Nanobody substitutions against an M67 family metallopeptidase

The target is an M67 family metallopeptidase from the FCB group: MAARSRGVEMFDKAIWNAMFVHAQREYPAECCGIVTEDASGVQTIHPCENIQDKLHAADPETHPRTSRTAYRMNDMHVMKIQSEAEQAGGRIVAIYHSHIDVDAYFSQEDQDAATFFGEPTYPGVVYPIIPVKNARVDVGGEKVFQWRDSSSKFEEVEIR

The starting binder is a nanobody, numbered sequentially along its chain: EVQLVESGGGLVQPGGSLRLSCAASGFTFSSREMSWVRQAPGKGLEWVATILSDGSMSDYVDSVKGRFTISRDNAKKSLYLQMNSLRAEDTAVYYCAKRYPYGSGPGLDYRGQGTLVTVSS

All structures and binding effects here are computed rather than measured, so they may be mistaken.

Round 1. What does R99->K, in the binder's CDR3, do?

Result: It is predicted to weaken binding. Lysine keeps the positive charge, but neither version can be placed reliably on the target, so contacts cannot explain the difference. The starting design remains the parent sequence, the best so far and the basis for each new variant.

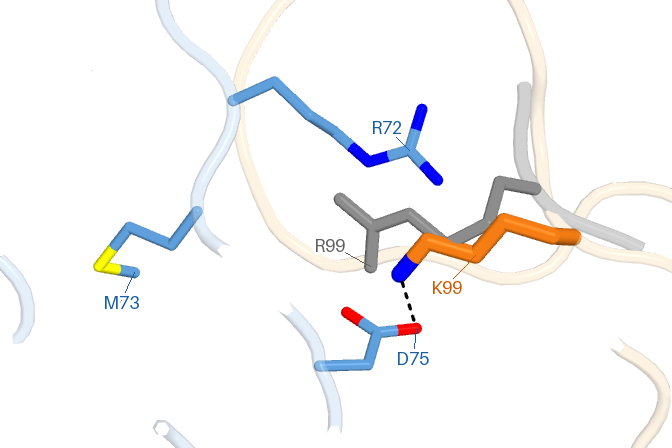
R99->K, with the old side chain gray, the new one orange, and target R72, M73 and D75 blue. Only one of the repeated predictions is pictured each time, with dashes for its possible hydrogen bonds; a bond that most other predictions lack is treated as absent in the text.

Round 2. How does Y100->N, next along CDR3, fare?

Result: It comes out behind in the prediction and is dropped. A small amide replaces an aromatic ring, again without a dependable structure to interpret.

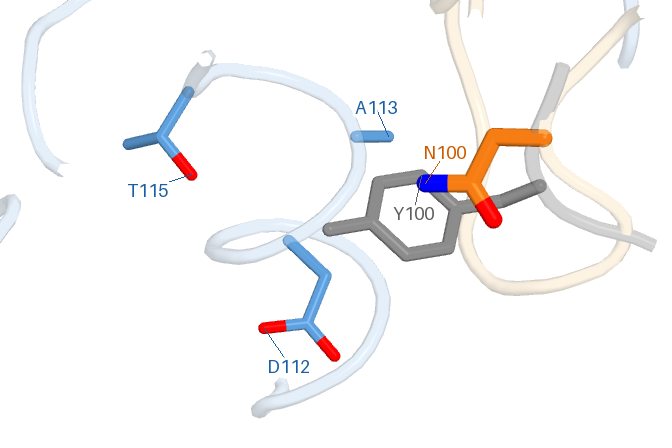
Y100->N beside target D112, A113 and T115.

Round 3. What follows from reversing a CDR3 charge with R99->D?

Result: The variant is predicted to bind worse, so R99 stays. Its position on the target is uncertain, leaving the cause open.

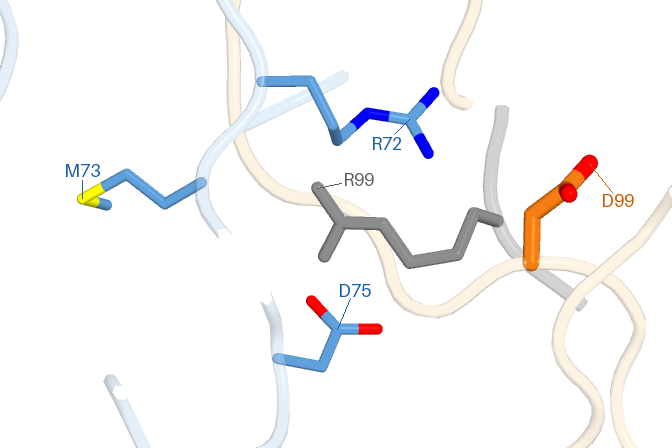
R99->D with target R72, M73 and D75.

Round 4. What happens when S104->A removes a hydroxyl from CDR3?

Result: The modelled interface improves greatly, and this becomes the parent sequence. The previously unsettled binder now has a well-defined placement, with A104 against target M73 and the strand residue I95. These nonpolar neighbours probably suit a methyl group better than a hydroxyl that needs a hydrogen-bond partner.

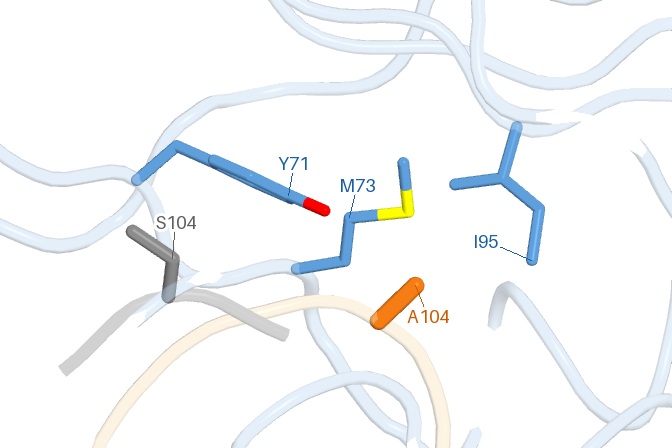
S104->A near target Y71, M73 and I95, with the old binder laid onto the new pose.

Round 5. How does D109->M, late in CDR3, compare?

Result: It is predicted to bind worse and is set aside. Aspartate only grazes target F117, and methionine finds no lasting partner. Binder L52 also loses its contact with target M76, suggesting an indirect effect.

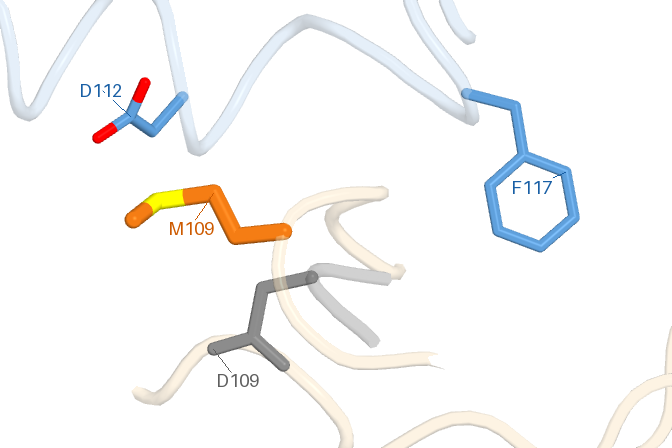
D109->M beside target D112 and F117.

Round 6. What is the effect of E33->N in CDR1?

Result: The modelled interface deteriorates sharply, so E33 stays. Glutamate forms a salt bridge with target R72, while the asparagine variant has no reliable placement. The bridge apparently outweighs any repulsion from nearby target D75.

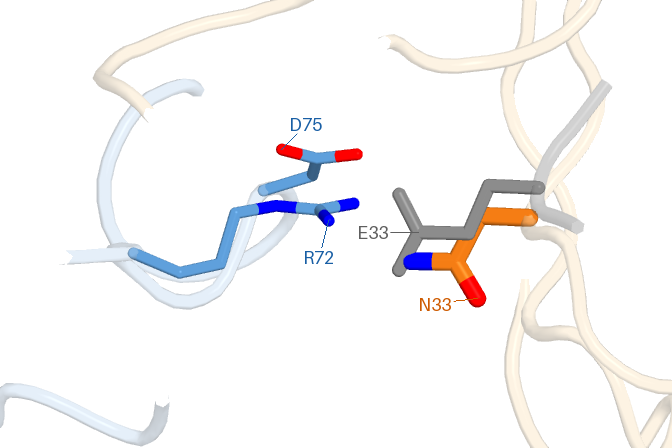
E33->N with target R72 and D75.

Round 7. What does P106->K do in CDR3?

Result: It is predicted to strengthen binding and joins the parent sequence. Proline rests on target M79, whereas lysine lies against target T121. Binder W47 and M57 gain contacts with target F116 and M79 respectively, and binder L108 forms a backbone hydrogen bond with target T115. Meanwhile binder S31 lets go of target D59 and T62, and binder L45 leaves target F116. The benefit may come from this wider resettling as much as from lysine itself.

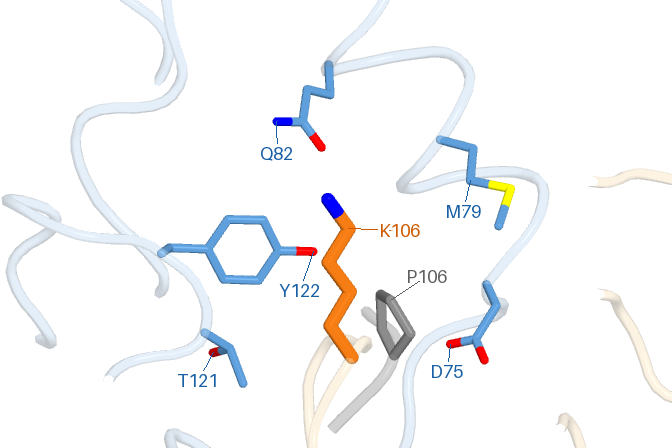
P106->K among target D75, M79, Q82, T121 and Y122.

Round 8. How does the CDR3 substitution Y102->F fare?

Result: It comes out far behind in the prediction and is discarded. Tyrosine sits against target Q52 and A70, but with phenylalanine the binder's placement becomes uncertain. Only the hydroxyl differs, which suggests a polar role that these packing contacts do not reveal.

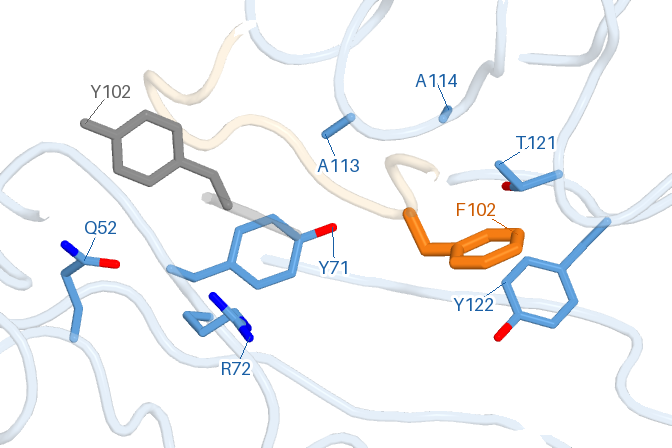
Y102->F laid onto the earlier pose, near target Q52, Y71, R72 and Y122.

Round 9. What happens with G103->P, also in CDR3?

Result: Binding is predicted to weaken greatly, and G103 stays. Glycine hydrogen-bonds backbone to backbone with target Y71 and M73, while the variant cannot be placed with confidence. Proline lacks a backbone NH and adds a ring, either of which could disrupt that pairing.

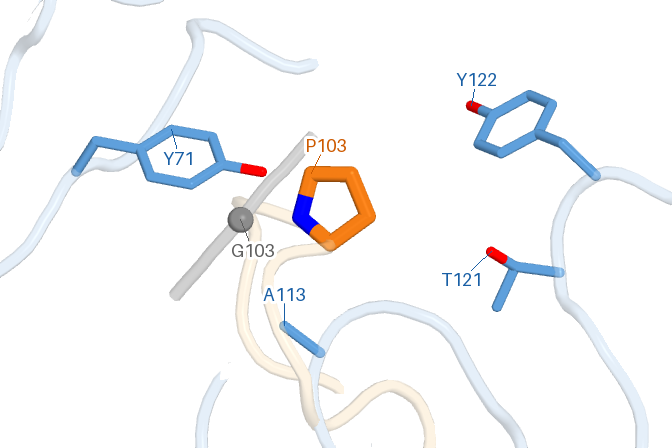
G103->P laid onto the earlier pose, near target Y71, A113, T121 and Y122.

Round 10. What comes of G107->E in CDR3?

Result: The variant is predicted to bind far worse and is dropped. Glycine lightly brushes target D112, A113, T115 and T121; with glutamate, no dependable arrangement emerges. A long acidic side chain may crowd this spot and repel target D112.

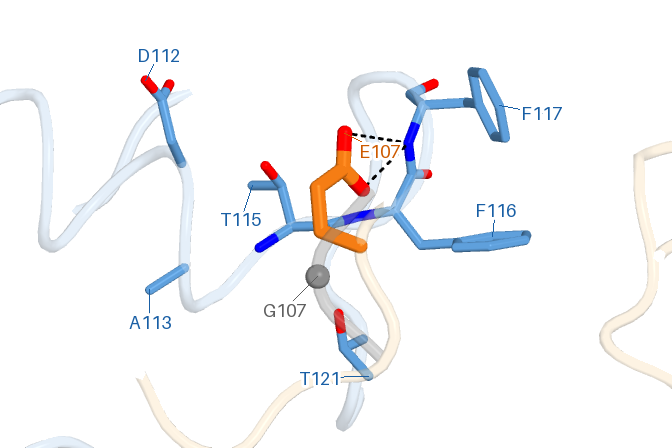
G107->E among target D112, A113, T115, F116, F117 and T121.

Round 11. How does T28->H, in CDR1, compare?

Result: Predicted binding is essentially unchanged, and the parent sequence stands. Threonine only skims target D59 and histidine makes no persistent contact, as might be expected at the edge of an interface.

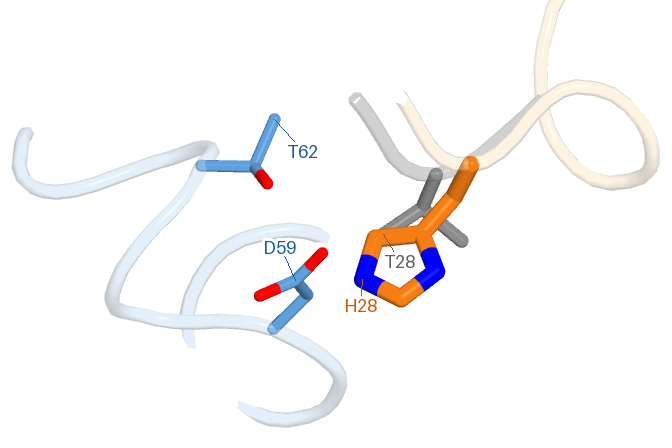
T28->H beside target D59 and T62.

Round 12. What does R99->S do in CDR3?

Result: The modelled interface deteriorates markedly, so R99 is retained. Arginine forms a salt bridge with target D75 and lies against target R72 despite their like charges. Serine loses the bridge and hardly reaches R72, and new contacts from binder Y100 to target R72 and E109 do not compensate. Since lysine and aspartate also fall behind in the starting design, arginine's shape probably matters along with its charge.

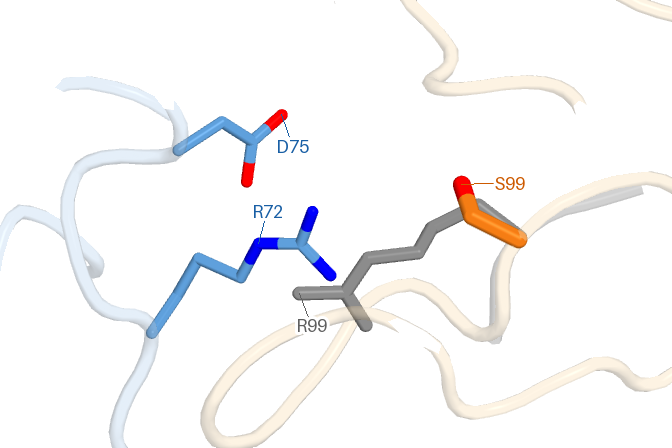
R99->S with target R72 and D75.

Round 13. What is the effect of P101->S in CDR3?

Result: It comes out far behind in the prediction and is not kept. Both residues make a backbone hydrogen bond to target R72, but the variant loses the bond between binder L108 and target T115. Proline's rigidity may hold the rest of the loop in place.

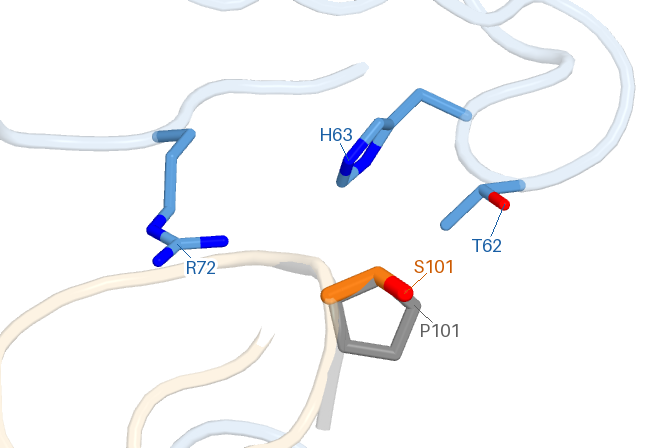
P101->S near target T62, H63 and R72.

Round 14. How does Y110->L, at the end of CDR3, fare?

Result: It is predicted to weaken binding, so Y110 stays. Either residue makes only glancing contact with target F117, but the three contacts gained in round 7 disappear. Instead, binder L45 meets target F116, binder D59 meets target M79, and the backbone of binder G105 hydrogen-bonds to target Y122. This seems a poorer exchange.

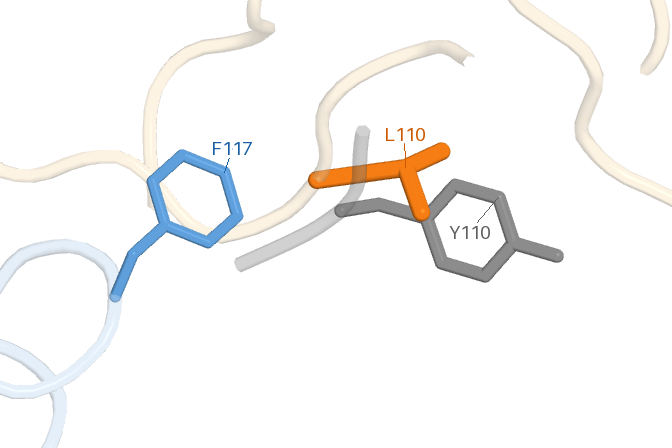
Y110->L beside target F117.

Round 15. What happens with G105->P in CDR3?

Result: It comes out ahead in the prediction and is kept. Glycine only brushes target D75, A113, T121 and Y122, whereas proline presses against the target's helical D75 and V78. Added packing and a stiffer loop plausibly outweigh the lost contact between binder A104 and target M73.

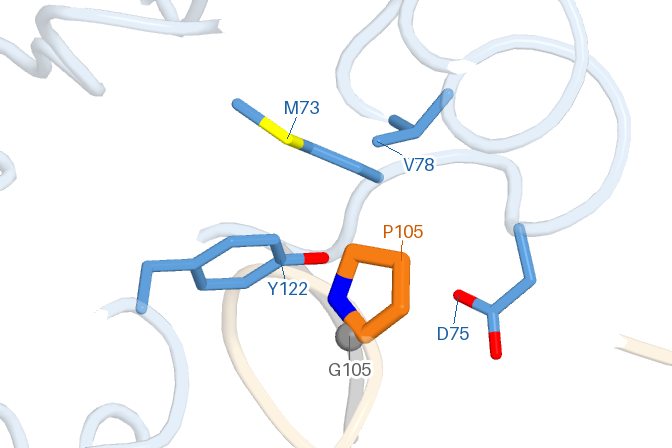
G105->P among target M73, D75, V78 and Y122.

The highest-ranked design carries S104->A, G105->P and P106->K, and is predicted to bind far better than the start: EVQLVESGGGLVQPGGSLRLSCAASGFTFSSREMSWVRQAPGKGLEWVATILSDGSMSDYVDSVKGRFTISRDNAKKSLYLQMNSLRAEDTAVYYCAKRYPYGAPKGLDYRGQGTLVTVSS

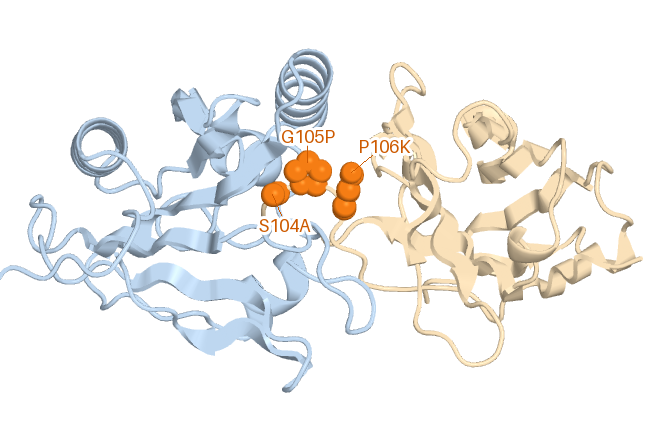
The final complex, with the target pale blue, the binder pale orange and the substituted side chains as orange spheres.

Against this target, the predictions favor an interface carried mainly by CDR3. Binder E33 and R99 supply opposite charges for target R72 and D75. Binder G103 pairs with the target backbone, small nonpolar A104 meets target I95, and P105 fits against the helix. Tyrosines at binder positions 100 and 102, proline at 101 and lysine at 106 are preferred over the alternatives tried. Around them, binder L52 and M57 cover target M76 and M79, while binder V37, L45, W47, A97, L108 and R111 gather around target F116 and F117, although no substitution tests these positions.

The predictions argue against removing either salt bridge, trimming the hydroxyl from binder Y102, restoring one at 104, or putting proline at 103 or glutamate at 107. They also favor leaving binder D109 and Y110 alone, even though both scarcely reach the target.